# A minibinder for a Trp-rich protein from Burkholderiales

A tryptophan, one residue short of the C-terminus, was the most distinctive feature of this binding site. It lay in a loop and offered a broad aromatic ring, while the rest of the site mixed leucines and a valine with lysines and other polar residues. The target was a TIGR02450 family Trp-rich protein from Burkholderiales, possibly just one domain of it.

Target sequence: MSATQMSFDAMSSKDKNLLSPKKLLLSKWTAVKPSHKRKHFLVSKVILPELPEAAIEFVELEAVFDQHSQIIPWRELKNTEVWLQGWV

Starting binder, a helical minibinder of 90 residues: DDEIDEYFKALIIMVEQMIKIVEKNPKLKKELEEVLKLLKKGKKSKSKKEKLKIVNYLLKQTKKFMKQPEIRQSMKNMKQLLEEAKKLLQ

Modelled complex:
Amino acid sequence: MSATQMSFDAMSSKDKNLLSPKKLLLSKWTAVKPSHKRKHFLVSKVILPELPEAAIEFVELEAVFDQHSQIIPWRELKNTEVWLQGWV
Amino acid sequence: DDEIDEYFKALIIMVEQMIKIVEKNPKLKKELEEVLKLLKKGKKSKSKKEKLKIVNYLLKQTKKFMKQPEIRQSMKNMKQLLEEAKKLLQ
């Protein structure tokens, strides 16, 4: 495998489990089944919990085409049937 | 074309969000507002050469902004997008 392919393989389920939700801000995502021309997305906000010790649970995911945003549990980004990391 | 325009839209979204993050830091906010002006100029430009000059300038500026902890990761993500836009413009 090339160095690029090895980096992709290293980002399998194990590497995704090591990603911090704080590092998701402005990360790029592709919808596997786009609707309303909403194919490419950015995490536009990482929603901080009210209690400082509580875990981060939610992000805002924003479509680039029309800036439509939705709040999702950040763990949904792990579901490769719905979301691909990066813009493809 | 439509692909380059999408990158500039995304870069504008990124900078607008970083401006909100640094709202209480007026010097950094002003610097990011200048970045936003350049991105809007680049998006409106019909010149691939001008778009590329703007992208290259902003890539150099990312080093400065990465020193700011509150936007460091956001700026890493923006740098990735700028590098991809650069490849499309070359």

Nothing here was measured; every structure and every effect on binding was predicted by computation.

The starting binder met the target with two helices. On helix 1, E6, Y7 and A10 gathered around target W87, K9 lay against target V64, and I13, M14 and Q17 covered the strand residues L26, L42 and S44 of the target. On helix 4, Q73, S74, N77, L81 and E84 ran along the target from K23 to K28.

Each mutant was built on, and compared with, the best design so far, called the baseline. Mutations always refer to the binder, and target residues are marked as such.

## 1. Y7L+I13Y

Y7L+I13Y was flagged in the prediction as probably far looser than the baseline. On helix 1, Y7 had rested against target W87 and I13 against target L42, but the mutant could not be placed reliably. Losing an aromatic partner for the tryptophan, crowding the leucine, or both could have been responsible.

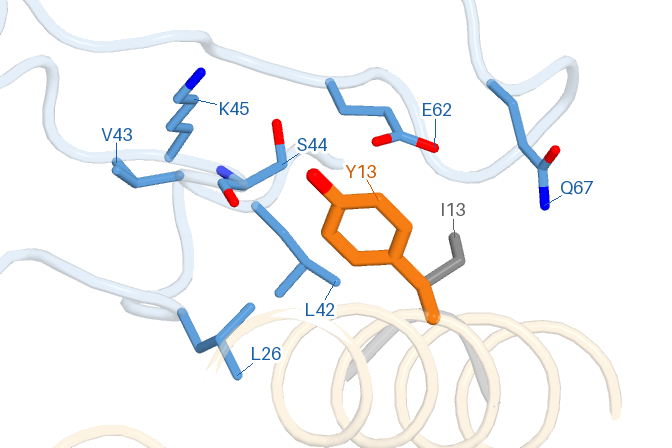
I13Y laid onto the earlier design's pose near target L26, L42, E62 and Q67, with the old side chain gray, the new one orange and target residues blue. Throughout, dashed lines are the polar contacts of just the one model drawn; the text goes by what most predictions agree on, which may be fewer bonds.

## 2. E6K+Y7I

For E6K+Y7I, the predicted affinity declined sharply. E6 had hydrogen-bonded to target H40 and touched target V64 and W87, with Y7 also on the tryptophan. No dependable binding arrangement emerged. The charge reversal may have broken the histidine bond, while isoleucine lacks the flat face of tyrosine.

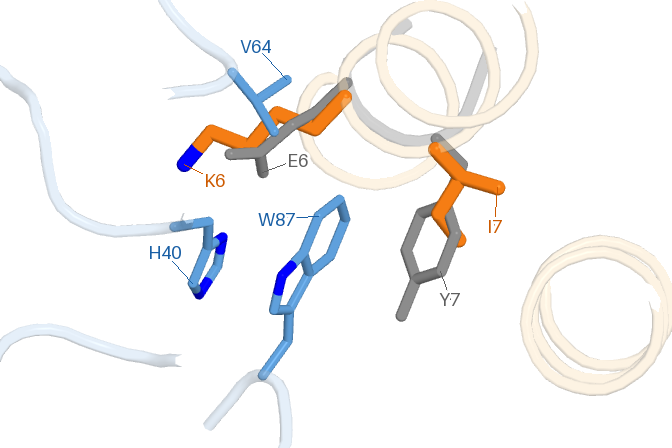
E6K+Y7I laid onto the earlier design's pose, with target H40, V64 and W87.

## 3. T62S

After T62S, the binder was expected to bind about as well as the baseline, which was retained. Position 62, on helix 3, had no lasting contact with the target as either threonine or serine. Elsewhere, K9 gained a hydrogen bond to the backbone of target F65, without evident benefit.

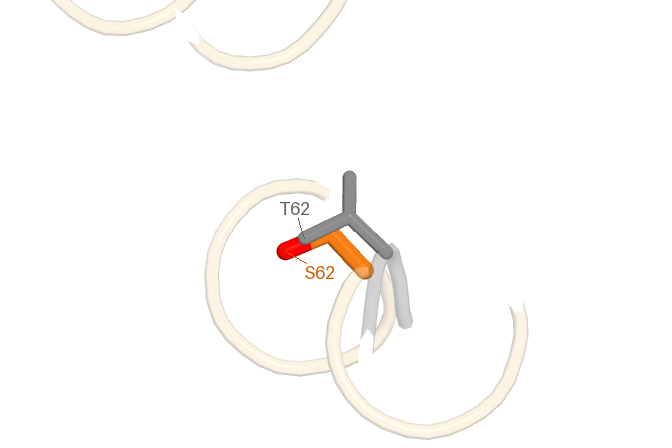
T62S, with no target residue close enough to be drawn.

## 4. K9T+Q73R

For K9T+Q73R, the computed verdict on binding was neutral, and neither mutation was kept. Threonine at position 9 lay against target V64 as lysine had, and arginine at 73 preserved the contact with target K23. Both positions seemed to tolerate some change in length and charge.

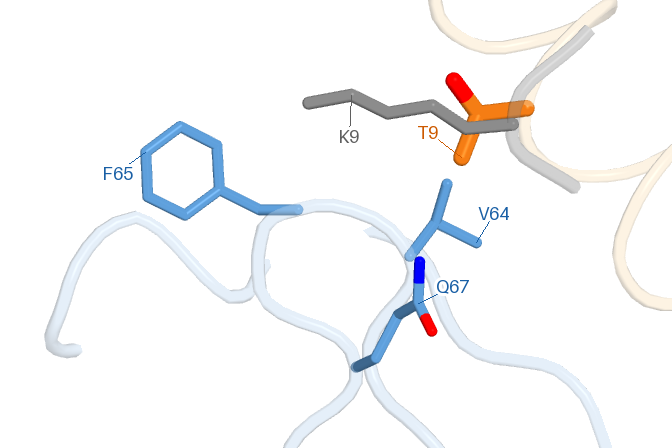
K9T beside target V64, F65 and Q67.

## 5. E84P

The E84P mutant was predicted to lose affinity. E84, on helix 4, had formed a salt bridge with target K28, and the mutant's placement was uncertain. Proline removes both the negative charge and a backbone hydrogen-bond donor, so a disturbed helix may have added to the cost of the lost ion pair.

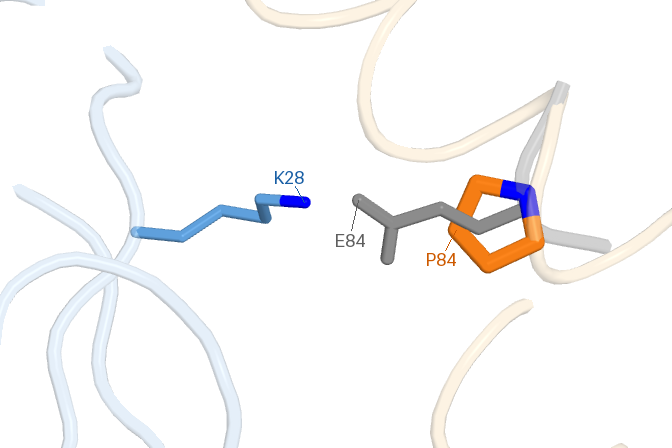
E84P with target K28.

## 6. E34K+L81T

E34K+L81T was modelled as probably tighter than the baseline. On helix 4, L81 had leaned on target K28 and W87; the smaller threonine instead hydrogen-bonded to that lysine. Position 34, on helix 2, made no persistent target contact before or after. Two contacts disappeared, A10 with target V64 and M14 with target L42.

A hydroxyl suits the charged tip of a lysine, which made T81 the more plausible source of the gain, although neither mutation was tested alone. Both entered the baseline.

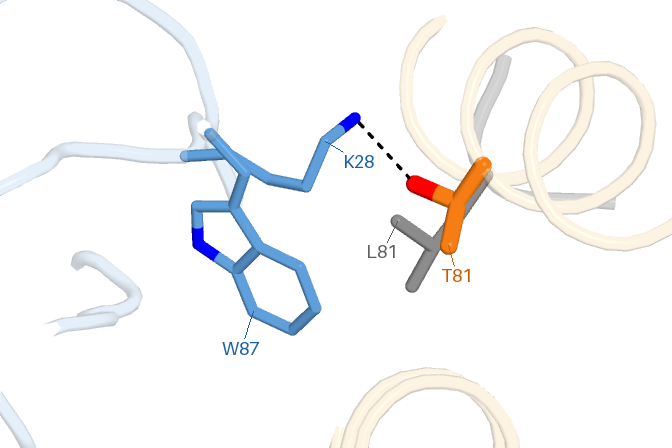
L81T with target K28 and W87.

## 7. Y7F+N77L

With Y7F+N77L, the computed affinity declined. Phenylalanine kept the contact with target W87. N77 had hydrogen-bonded to the backbone of target L25 and L26, whereas leucine only rested against the latter. A hydrocarbon cannot replace an amide's hydrogen bonds, so this was the likelier cause, though the missing tyrosine hydroxyl could also have mattered.

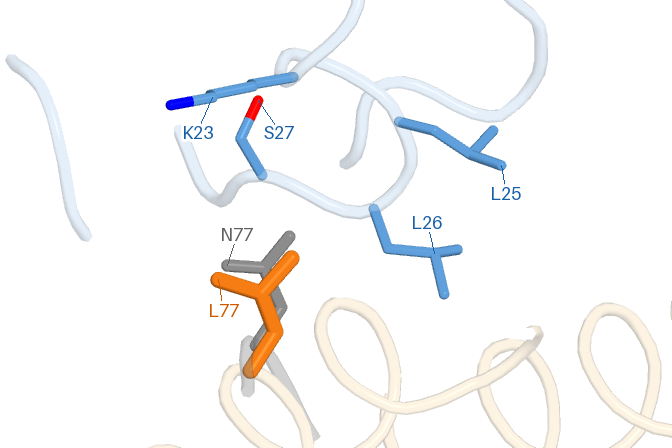
N77L beside target K23, L25, L26 and S27.

## 8. M78V

After M78V, the binder showed predicted parity with the baseline, and the mutation was not carried forward. Although position 78 was on helix 4, neither side chain consistently reached the target. M14 picked up contacts with target K28 and L42, but these brought no clear advantage.

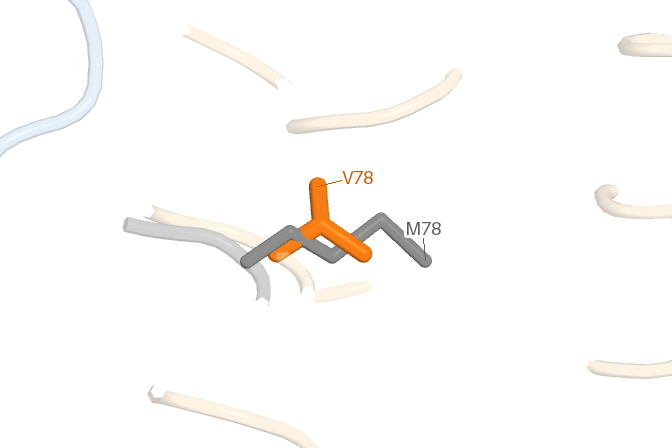
M78V, with no target residue near enough to appear.

## 9. Y7D+A10V

On Y7D+A10V, the predicted binding verdict was strongly unfavorable. Y7 and A10 had both touched target W87, and the mutant found no well-defined position. Aspartate would put a charge where an aromatic ring had been, and valine would add bulk one helical turn away. Either might have spoiled the fit around the tryptophan.

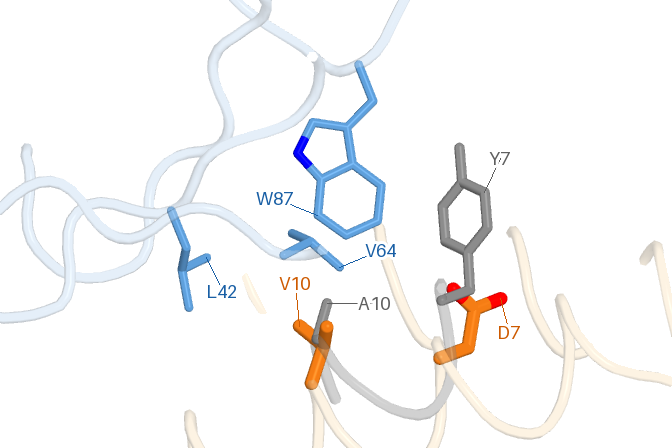
Y7D+A10V with target L42, V64 and W87.

## 10. A10V+S74E

The A10V+S74E mutant was expected to lose affinity. Valine kept alanine's contact with target W87 and also reached target L42, but K9 came away from target V64. On helix 4, S74 had only grazed target L25 and L26, and glutamate settled against the latter. Valine may have nudged helix 1 outward, or the carboxylate may have been poorly suited to a leucine surface.

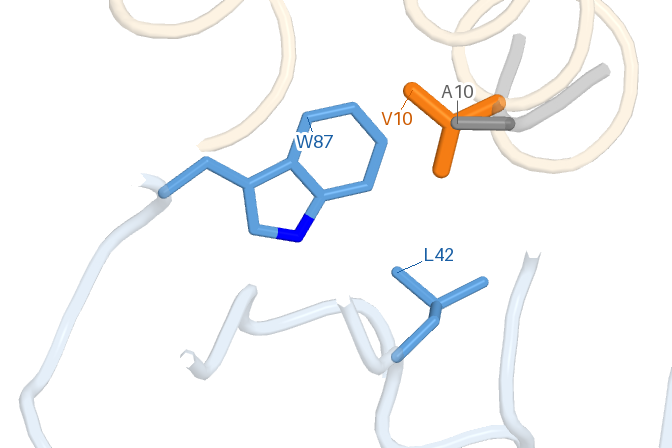
A10V with target L42 and W87.

## 11. E6N+K9Y

The prediction flagged E6N+K9Y as probably much looser than the baseline. E6 had hydrogen-bonded to target H40 and K9 to the backbone of target F65, and both had touched target V64. The mutant complex was too uncertain to read. The shorter asparagine and bulkier tyrosine may have failed to keep these links to the target's loops.

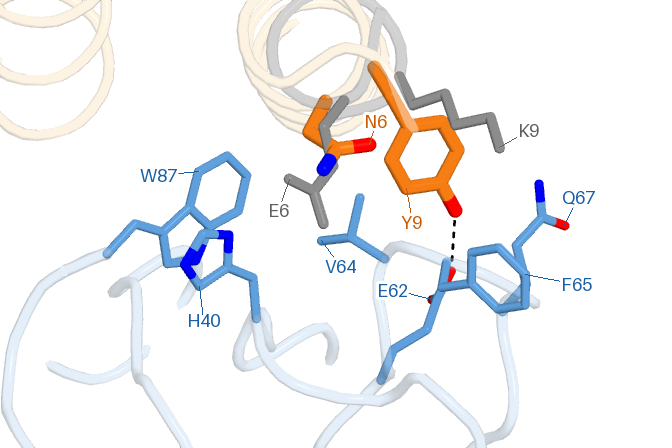
E6N+K9Y among target H40, V64, F65 and W87.

## 12. A10L

For A10L, the modelled affinity fell steeply. Alanine's methyl group had sat against target W87, and with leucine the binder had no reliable placement. This single mutation suggested that there was too little room at position 10 for a larger side chain, even a hydrophobic one.

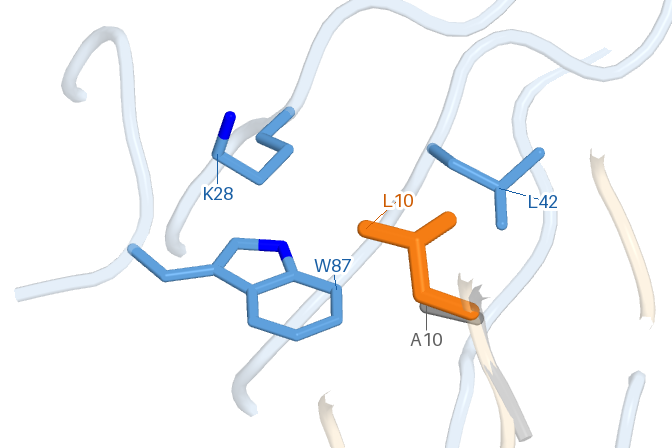
A10L with target K28, L42 and W87.

## 13. Q17M+T81Y

After Q17M+T81Y, the binder showed a large predicted loss of affinity. Q17 had lain against target L26 and T81 had hydrogen-bonded to target K28; no trustworthy contacts could be assigned afterward. Tyrosine may have been too large to take threonine's place, but the loss of the glutamine amide could not be ruled out as a cause.

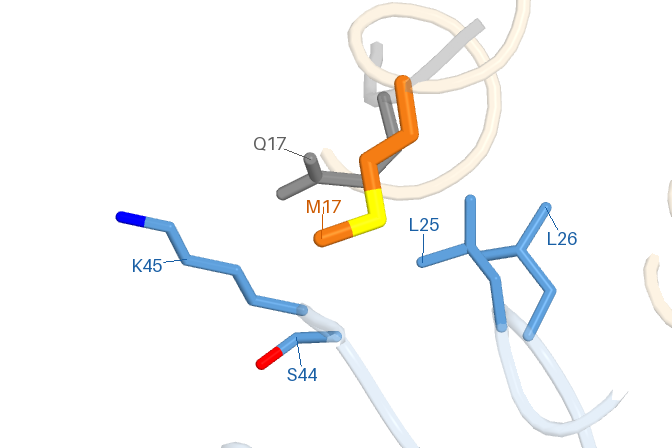
Q17M near target L25, L26, S44 and K45.

## 14. A10F

For A10F, the computed binding verdict was heavily unfavorable. Phenylalanine can stack with tryptophan, yet putting it in place of the alanine beside target W87 left no convincing complex. As with leucine, the simplest inference was that the side chain did not fit.

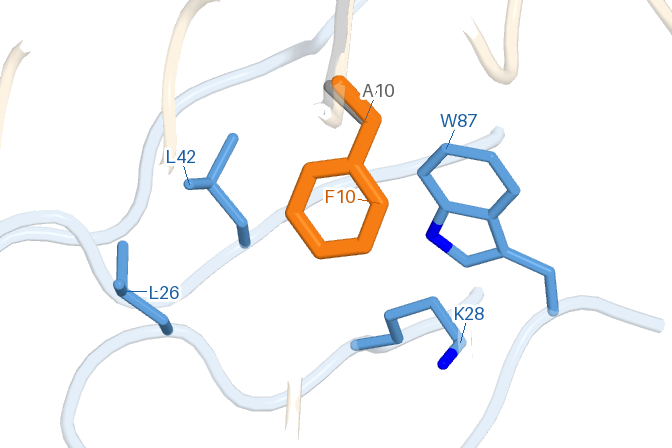
A10F with target L26, K28, L42 and W87.

## 15. I13Y+Q73R

The I13Y+Q73R mutant was predicted to lose a great deal of affinity. I13 had contacted target L42 and Q73 target K23, and the new binding geometry was unresolved. Q73R had been tolerated in mutant 4, whereas both mutants carrying I13Y fared very poorly. Suspicion therefore fell on the large ring at position 13.

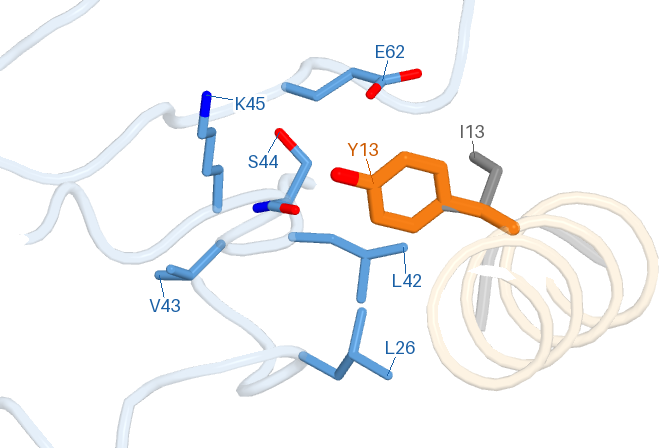
I13Y laid onto the earlier design's pose, near target L26, L42, S44 and E62.

## 16. I13V+S74L

I13V+S74L was modelled as probably looser than the baseline. Valine still touched target L42, and leucine turned serine's glancing contact with target L25 and L26 into fuller packing. The contacts did not explain the decline. Valine may have filled its space less well, or leucine may have been too bulky.

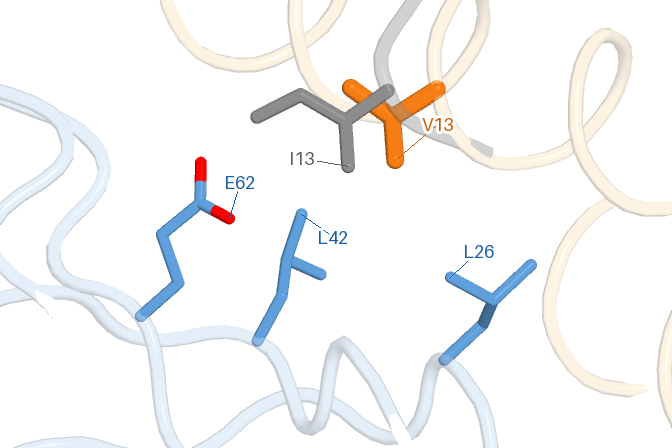
I13V with target L26, L42 and E62.

## 17. D5E+M18L

For D5E+M18L, the predicted affinity improved greatly. Both positions were on helix 1, but position 5 had no stable target contact in either form. M18 had only brushed target L26, while leucine packed against it. Further along the helix, I13 gained a contact with target Q67, and M14 with target K28 and L42.

The branched, less flexible leucine may have seated the helix better across the target's strands, although this pair alone could not divide the credit. Both mutations joined the baseline.

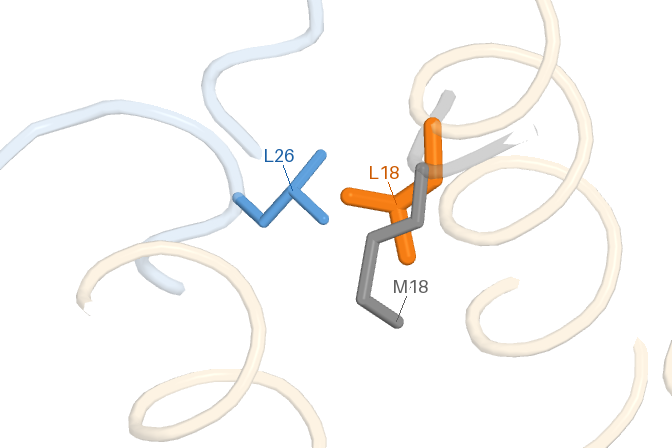
M18L beside target L26.

## 18. S74P

After S74P, the binder showed a predicted gain in affinity, and the mutation was carried forward. In this baseline, serine had touched only target L26; proline lay against both target L25 and L26. Proline often disrupts helices, but here its compact nonpolar ring apparently suited the two leucines. Leucine had reached the same pair in mutant 16 without an overall gain, so shape or backbone rigidity may have mattered, though I13V clouded that comparison.

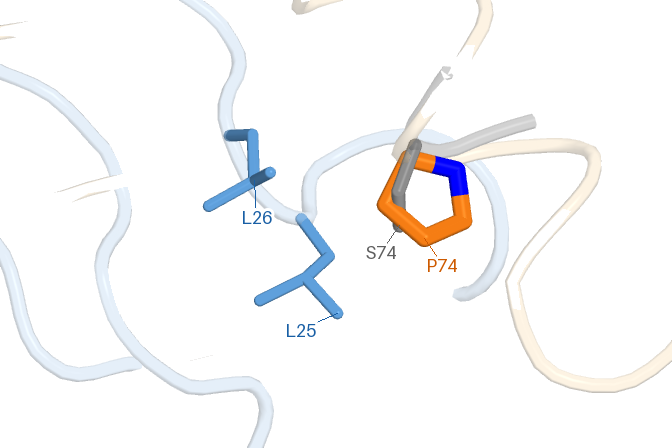
S74P with target L25 and L26.

## 19. L18M

On L18M, the computed binding verdict was strongly unfavorable, and leucine stayed. Methionine still touched target L26, and A10 gained a contact with target L42, but I13 lost target Q67 and M14 lost target K28. Because E5 remained in place, this reversion isolated position 18. It supported leucine as the main source of the gain in mutant 17, probably through the way it positioned its neighbors on helix 1.

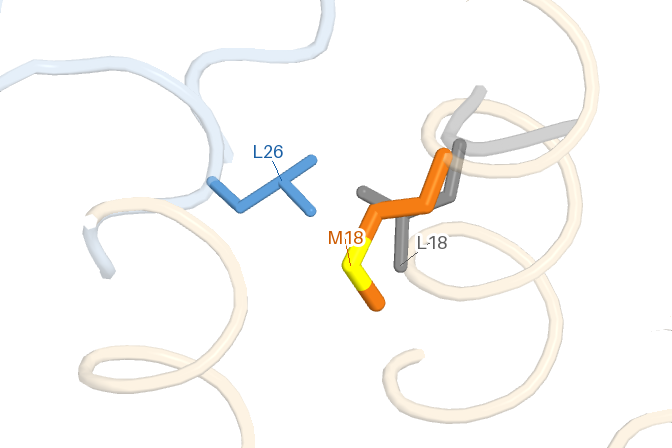
L18M beside target L26.

## The best design and what the target wanted

The best design was mutant 18, which carried D5E+M18L+E34K+S74P+L81T. It was predicted to bind far better than the starting binder, and its interface was modelled with confidence.

Final sequence: DDEIEEYFKALIIMVEQLIKIVEKNPKLKKELEKVLKLLKKGKKSKSKKEKLKIVNYLLKQTKKFMKQPEIRQPMKNMKQTLEEAKKLLQ

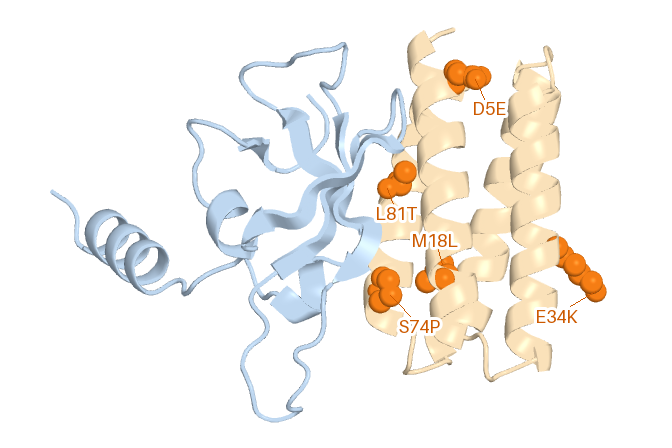
The whole final complex, with the target pale blue, the binder pale orange and the side chains that differ from the start as orange spheres.

On helix 1, the predictions favored closely fitted nonpolar side chains: an aromatic ring at 7 and alanine at 10 against target W87, isoleucine at 13 on target L42, and leucine at 18 on target L26. M14, which was never varied, and Q17 completed this face. E6 and K9 added hydrogen bonds to target H40 and the backbone of target F65.

On helix 4, they favored proline at 74 against target L25 and L26, followed by polar partners. N77 hydrogen-bonded to the target backbone, at K23 and L25 in the final complex, while T81 and E84 met target K28 with a hydroxyl and a negative charge. Single mutations supported the choices at 10, 18, 74 and 84; the other tested preferences rested on pairs and were less certain.

The predictions argued most clearly against bulk at 10, methionine at 18 and proline at 84. More tentatively, they disfavored tyrosine at 13 or 81, a nonaromatic residue at 7, and giving up the hydrogen bonds at 6 and 77. Added contact alone was a poor guide, since each side chain apparently had to suit both the space and the chemistry opposite it.